The starting design is a 122-residue nanobody (VHH) modelled against a UbiC transcription regulator-associated domain-containing protein from Clostridia, where it lies across a surface of helices and strands. All structures described here, and every gain or loss in binding, are computed estimates rather than measurements.

The target sequence is: MEREVQMRHMFEELTGYESRDVKLKMDGYPASPMQIVQAHMLREETVYMRDYILDERGNVKELCFHRVTNK

The starting nanobody sequence is: QVQLQESGGGLVQPGGSLRLSCAASGFTVRSYVMSWVRQAPGEGREWVSDIIPGSDLTYYADSVKGRFTIARDNVKNTLYLLMDSLKSDDTAVYYCARLPGGKFDTTNRVYWGQGTQVTVSS

The two are predicted to dock like this:
């Protein structure tokens, strides 16, 4: 799948989370959907992981991206 | 209705391999972020791996990177976790999860399977 299409799908996903008041973070700091997408685009060799933090009802409350340096 | 059913767990020796399956109904696995999450005894939940809709983009926790592979079969509407080089630290109940996605979702609800036990011991 073309990388441009992948990033567009990620942007749509993240804006959906933001519109529903899910906090987005990158490396422990608040980040916008565009900042997260740009980080993925600018550092192709950088690997991320996703952590989800849930509220008491089991709904997504936060989505956190963490940079991982070992490819 | 949304249903997720895991299978393929069991007892395995260190260094061994397992393939977990998650049969999904009521939705198309291709259309959602699908995840594997595990919970060891006395521990919180650990997000193990994700696969992103409309792409082959995948994510792995540091603890499993290079050993586990997430995959989906869109024909069978099934999610897989291929686990190699298993360690005792991988002992846990493994859950399949469907995460909210897209701008058209109205909730942040996560849908869970019942879990499958993986035990790694000599």

Residues are numbered sequentially along each chain, not by an antibody scheme. In the binder's CDR2, G54 and S55 meet the target's helical H9 and Q6, while Y59 rests on the strands. Framework W47 lies against target Y52 and L54, hydrogen bonding to the backbone of the former. CDR3 gathers around target R20, which bonds to the binder's D105, T107 and N108, while nearby P100 of the binder sits against target Y17 and V60. Each variant is made from the best design so far, the incumbent, and compared with it.

For G102R, predicted binding to the target is far lower. G102 in CDR3 only grazes target R20, and with arginine in its place the nanobody has no reliable pose. A large cation beside another arginine probably brings crowding and repulsion, and the loop may also need the backbone freedom of glycine. The starting design remains the incumbent.

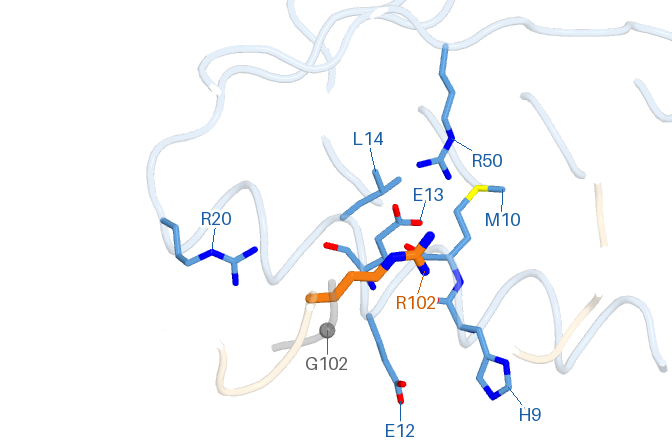
G102R is overlaid on the earlier pose near target E12, E13 and R20, with the old residue in gray, the new in orange and target residues in blue. The close-ups each come from a single predicted structure, whose polar contacts are dashed; a bond that most other predictions lack is treated as absent in the text.

T106P is predicted to weaken binding and is not kept. This CDR3 threonine has only marginal contact with target R20, but both its neighbours bond to that arginine through their backbones. The variant cannot be placed with confidence, so it is only an inference that proline, which restricts the backbone and lacks an amide hydrogen, distorts this stretch.

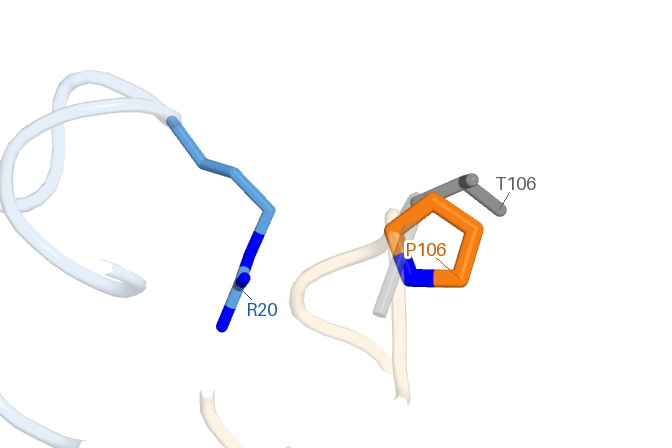
T106P is shown beside target R20.

The pair V33L/P100N makes the nanobody bind much worse in the prediction and is discarded. In the incumbent, V33 of CDR1 brushes target E13, R50 and Y52, while P100 lies against target Y17 and V60 and makes a backbone hydrogen bond to the tyrosine. No dependable pose emerges for the variant. Either a bulkier leucine or the loss of the rigid, nonpolar proline ring could be responsible.

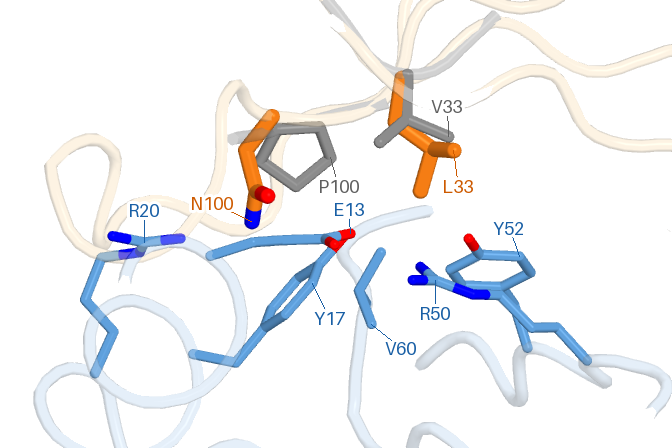
V33L/P100N is overlaid on the earlier pose among target E13, Y17, R20, R50, Y52 and V60.

Once Y59K is introduced, the binder is expected to hold the target far more loosely. The tyrosine hydrogen bonds to target H40 and covers target Y48, M49, R50 and F65, whereas the lysine variant finds no convincing placement. Lysine presumably cannot replace the broad aromatic face, and it brings positive charge near target R50. Tyrosine is retained.

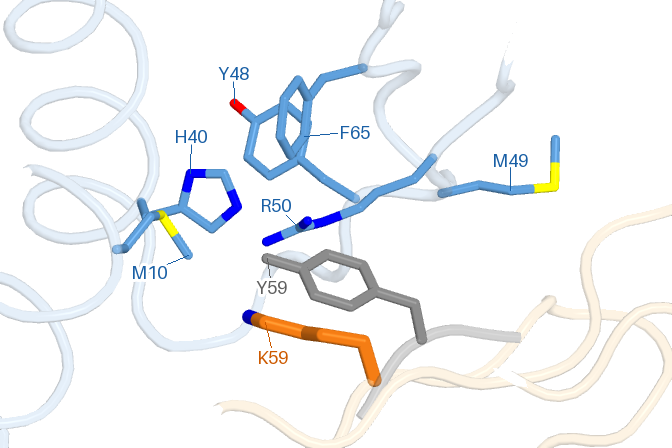
Y59K is shown with target H40, Y48, M49, R50 and F65.

For Y59K/N108P, computed binding is far lower, the pose is uncertain, and the incumbent stands. Besides the tyrosine, this variant removes a CDR3 asparagine that bonds to both the side chain and backbone of target R20 and pairs its own backbone with that of target V60. Since Y59K is already very damaging alone, the cost of the proline cannot be separated out.

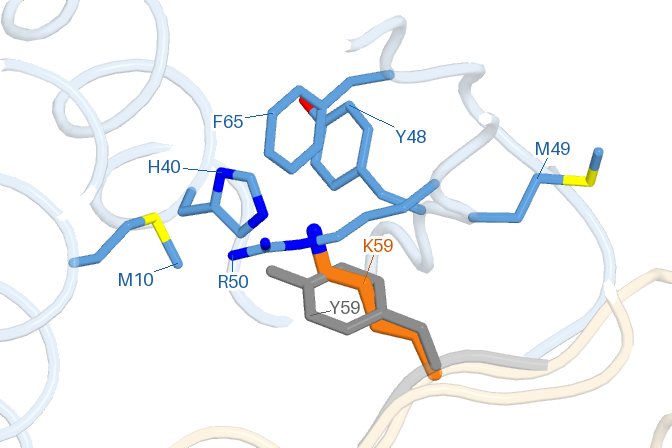
Y59K from the double variant is overlaid on the earlier pose near target H40, Y48, R50 and F65.

P53M greatly improves predicted binding, and the variant becomes the incumbent. The CDR2 proline scarcely reaches target H9. Methionine makes a backbone hydrogen bond to that histidine and lies against target E12 and E13. Its long, flexible side chain plausibly suits the methylene stems of these glutamates, and removing the proline ring may help the backbone settle against the helix.

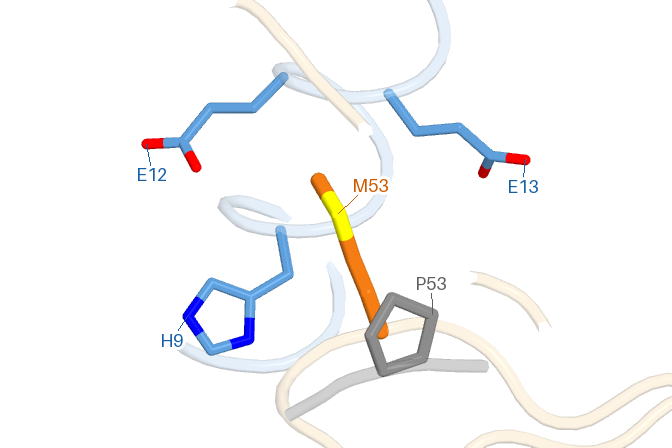
P53M is shown with target H9, E12 and E13.

Together, G54S/P100M make the modelled nanobody bind much worse, and neither is carried forward. Binder G54 had a backbone hydrogen bond to target H9, and P100 rested on target Y17 and V60; the variant has no trustworthy pose. Serine may disturb a turn that suits glycine, or methionine may loosen CDR3, but the pair does not distinguish these explanations.

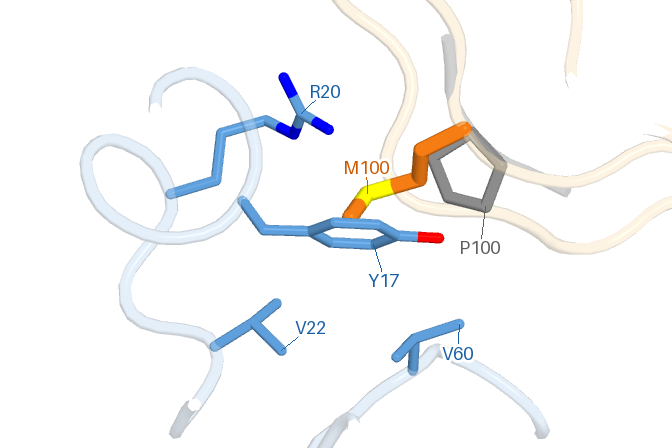
P100M from the double variant is overlaid on the earlier pose near target Y17, R20, V22 and V60.

With K103R/F104D in place, the binder is predicted to hold the target more tightly, and both mutations join the incumbent. Whereas K103 in CDR3 only skims target E12, R103 lies against target T15 and hydrogen bonds to it. Binder L57 also gains contact with target M7. Neither residue at binder position 104 touches the target consistently, so the reach and hydrogen bond donors of arginine offer the more visible explanation, although neither mutation is tested alone.

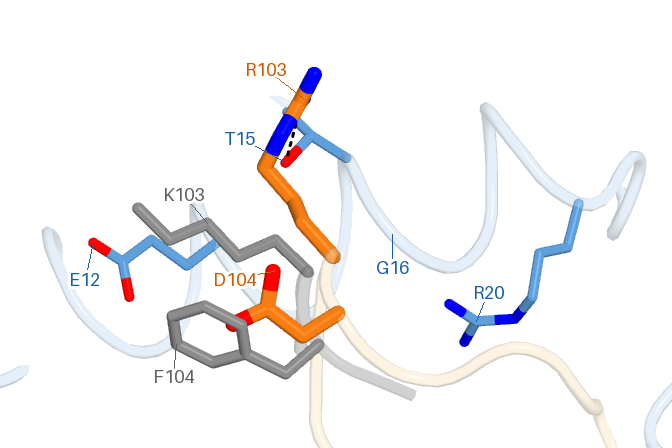
K103R/F104D is shown with target E12, T15, G16 and R20.

P100Q weakens computed binding, so proline stays. Glutamine preserves the contact with target Y17 and adds a hydrogen bond to target R20, while binder Y59 and N108 gain contact with target M49 and Y17, respectively. However, the backbone of binder G102 loses its bond to R20, and N108 loses its bond to the R20 backbone. The new interaction appears to come at the expense of the existing network.

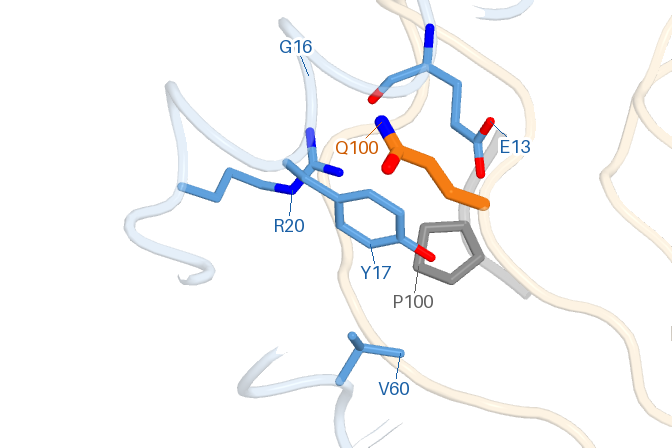
P100Q is shown with target E13, Y17, R20 and V60.

For N108G, binding is predicted to be far lower, and the mutation is dropped. In the incumbent, the asparagine combines its hydrogen bonds to target R20 and V60 with close packing against both and against target V22. The glycine variant has no well-defined pose, probably because it removes the side-chain interactions and makes the backbone more mobile.

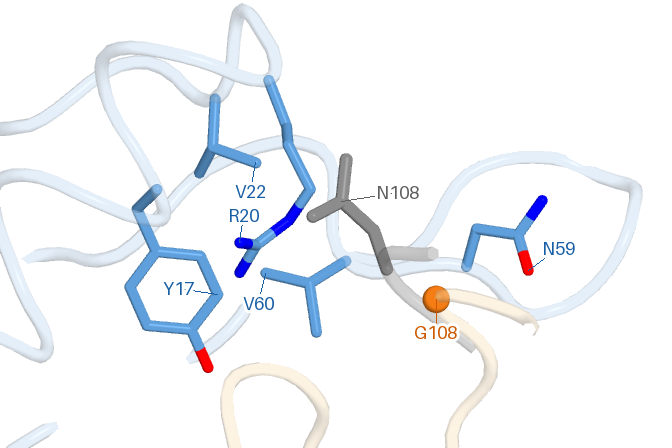
N108G is overlaid on the earlier pose beside target Y17, R20, V22 and V60.

D56R makes the nanobody bind much worse in the model and is rejected. The CDR2 aspartate lightly touches target Q6, and arginine makes only glancing contact with target E2 and Q6. Elsewhere, binder P100 gains a backbone hydrogen bond to target Y17 and N108 loses contact with target V22. These small shifts do not explain so large a loss, particularly as a positive charge near E2 might look attractive.

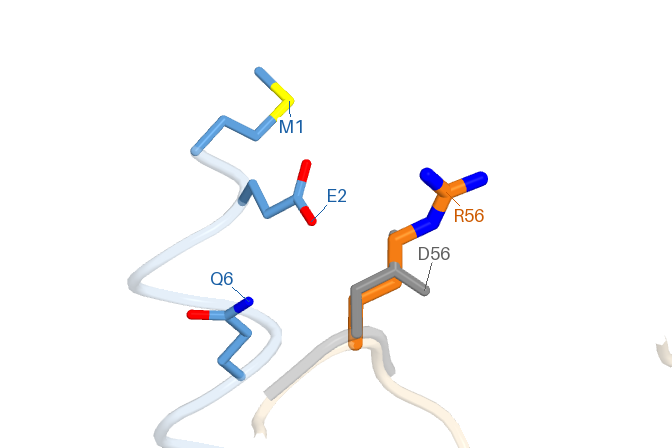
D56R is shown with target M1, E2 and Q6.

Once Y59H/R103Q is introduced, the binder is expected to hold the target more loosely, and the incumbent is unchanged. Binder H59 keeps the hydrogen bond to target H40 and adds one to target R50, but no longer packs against H40. Binder Q103 still touches target T15 without bonding to it. Nearby, binder D50 trades contact with target Y52 for a salt bridge to target R50, which binder I52 also meets. The gains apparently fail to offset the smaller ring, the lost bond, or both.

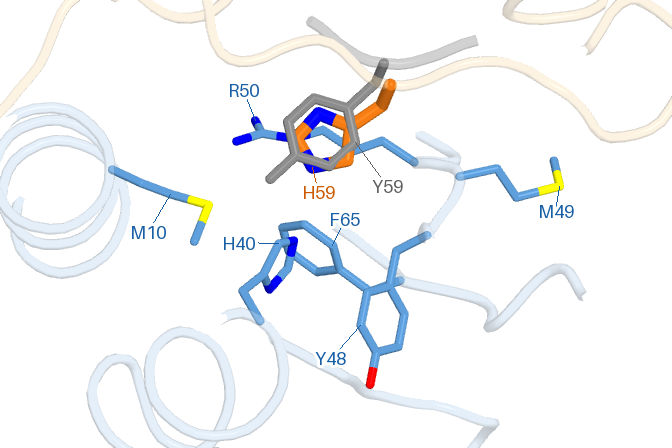
Y59H from the double variant is shown with target H40, Y48, R50 and F65.

For N108Q, modelled binding is far lower, and asparagine is kept. Glutamine offers the same amide on a side chain one methylene longer, yet the contacts with target R20, V22 and V60 give way to an unreliable pose. Taken with the glycine variant, this suggests that the site needs the amide at a particular distance from the backbone.

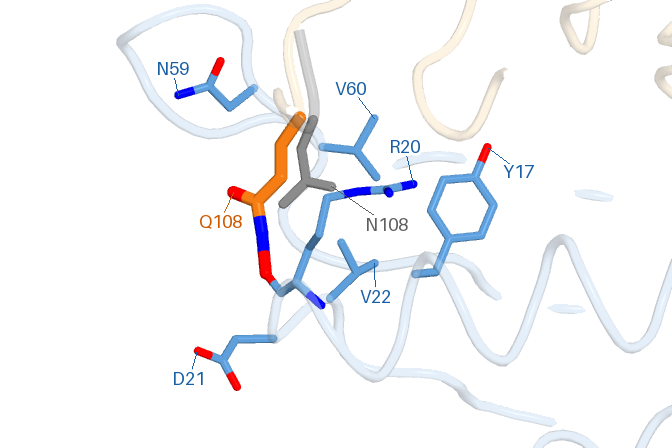
N108Q is shown with target Y17, R20, V22 and V60.

D105E improves predicted binding and enters the incumbent. The CDR3 residue retains its backbone hydrogen bond to target R20 and now also packs against it, although binder G102 loses its own backbone bond to that arginine. The extra methylene probably lets the acidic side chain lie along the basic one, though no salt bridge is seen.

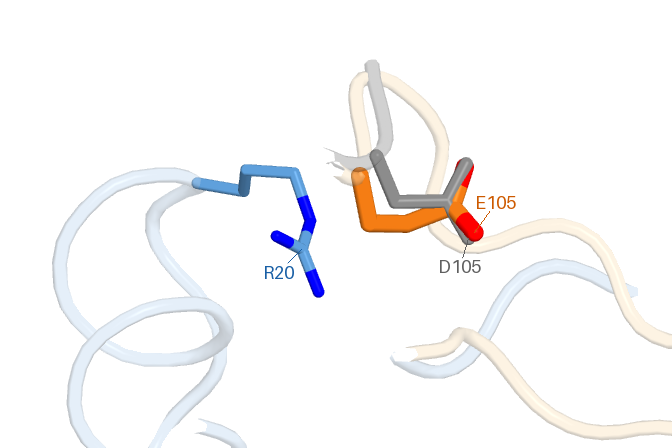
D105E is shown beside target R20.

V33T makes the nanobody bind better in the prediction and is carried forward. Valine in CDR1 simply rests against target E13, whereas threonine hydrogen bonds to it. Exchanging a methyl for a hydroxyl seems to give the glutamate a polar partner with little change in shape. Binder I52 and S55 also gain contact with target M10 and H9, respectively, and the backbone of binder G101 bonds to target R20.

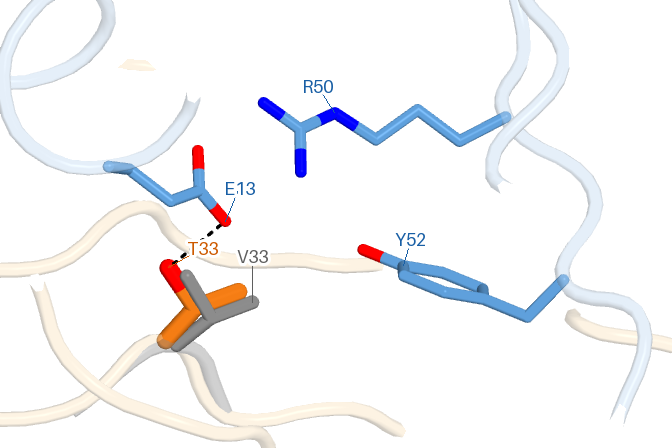
V33T is shown with target E13, R50 and Y52.

With L57G in place, the binder is computed to hold the target more loosely, so leucine is retained. This CDR2 side chain lies across target Q6, M7 and M10, while glycine hardly reaches Q6, and binder I52 also loses contact with target R50. The likely cost is the loss of nonpolar cover over the helix's methionines.

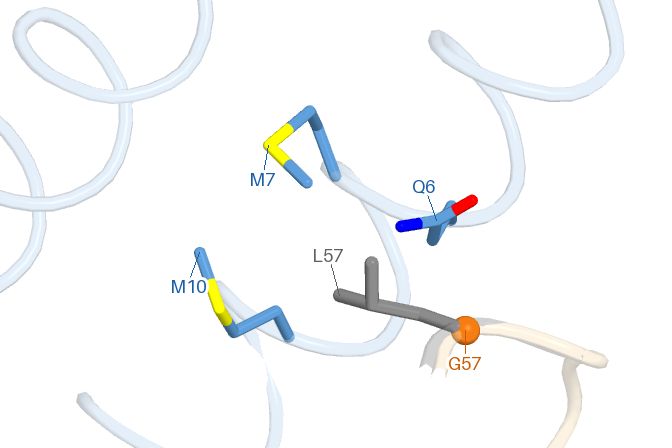
L57G is shown with target Q6, M7 and M10.

The best design overall carries V33T/P53M/K103R/F104D/D105E. It is predicted to bind far better than the starting design, and its interface is modelled with confidence.

Its sequence is: QVQLQESGGGLVQPGGSLRLSCAASGFTVRSYTMSWVRQAPGEGREWVSDIIMGSDLTYYADSVKGRFTIARDNVKNTLYLLMDSLKSDDTAVYYCARLPGGRDETTNRVYWGQGTQVTVSS

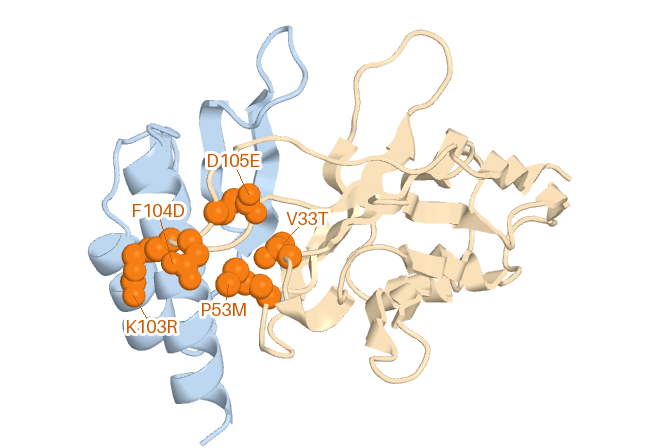
The final complex is shown with the target in pale blue, the binder in pale orange and the side chains that differ from the start as orange spheres.

The predictions favor a binder that surrounds target R20 with CDR3, largely through backbone hydrogen bonds, which in the final model come from G101, G102, E105 and T107. This loop does best with asparagine at 108 to join target R20 and V60, proline at 100 against target Y17, glycine at 102, and glutamate rather than aspartate at 105. Over the target's strands, the favored arrangement is aromatic, with binder Y59 spanning target Y48 to R50 and F65 while bonding to H40, and binder W47, which is never varied, lying on target Y52 and L54.

Along the helical surface, the predictions favor nonpolar reach at binder positions 53 and 57, with methionine against target E13 and leucine over target M7 and M10, and a small hydroxyl side chain at 33 to bond to E13. Arginine at 103, favored in combination with aspartate at 104, bonds to target T15 and forms a salt bridge with target E12 in the final model. They disfavor arginine at binder position 56 or 102, lysine at 59, glycine at 57, proline at 106, and either glycine or glutamine at 108. An added hydrogen bond is not sufficient in itself, as glutamine at 100 illustrates, and the safer expectation is that new contacts help when they leave the hold of N108 on target R20 intact.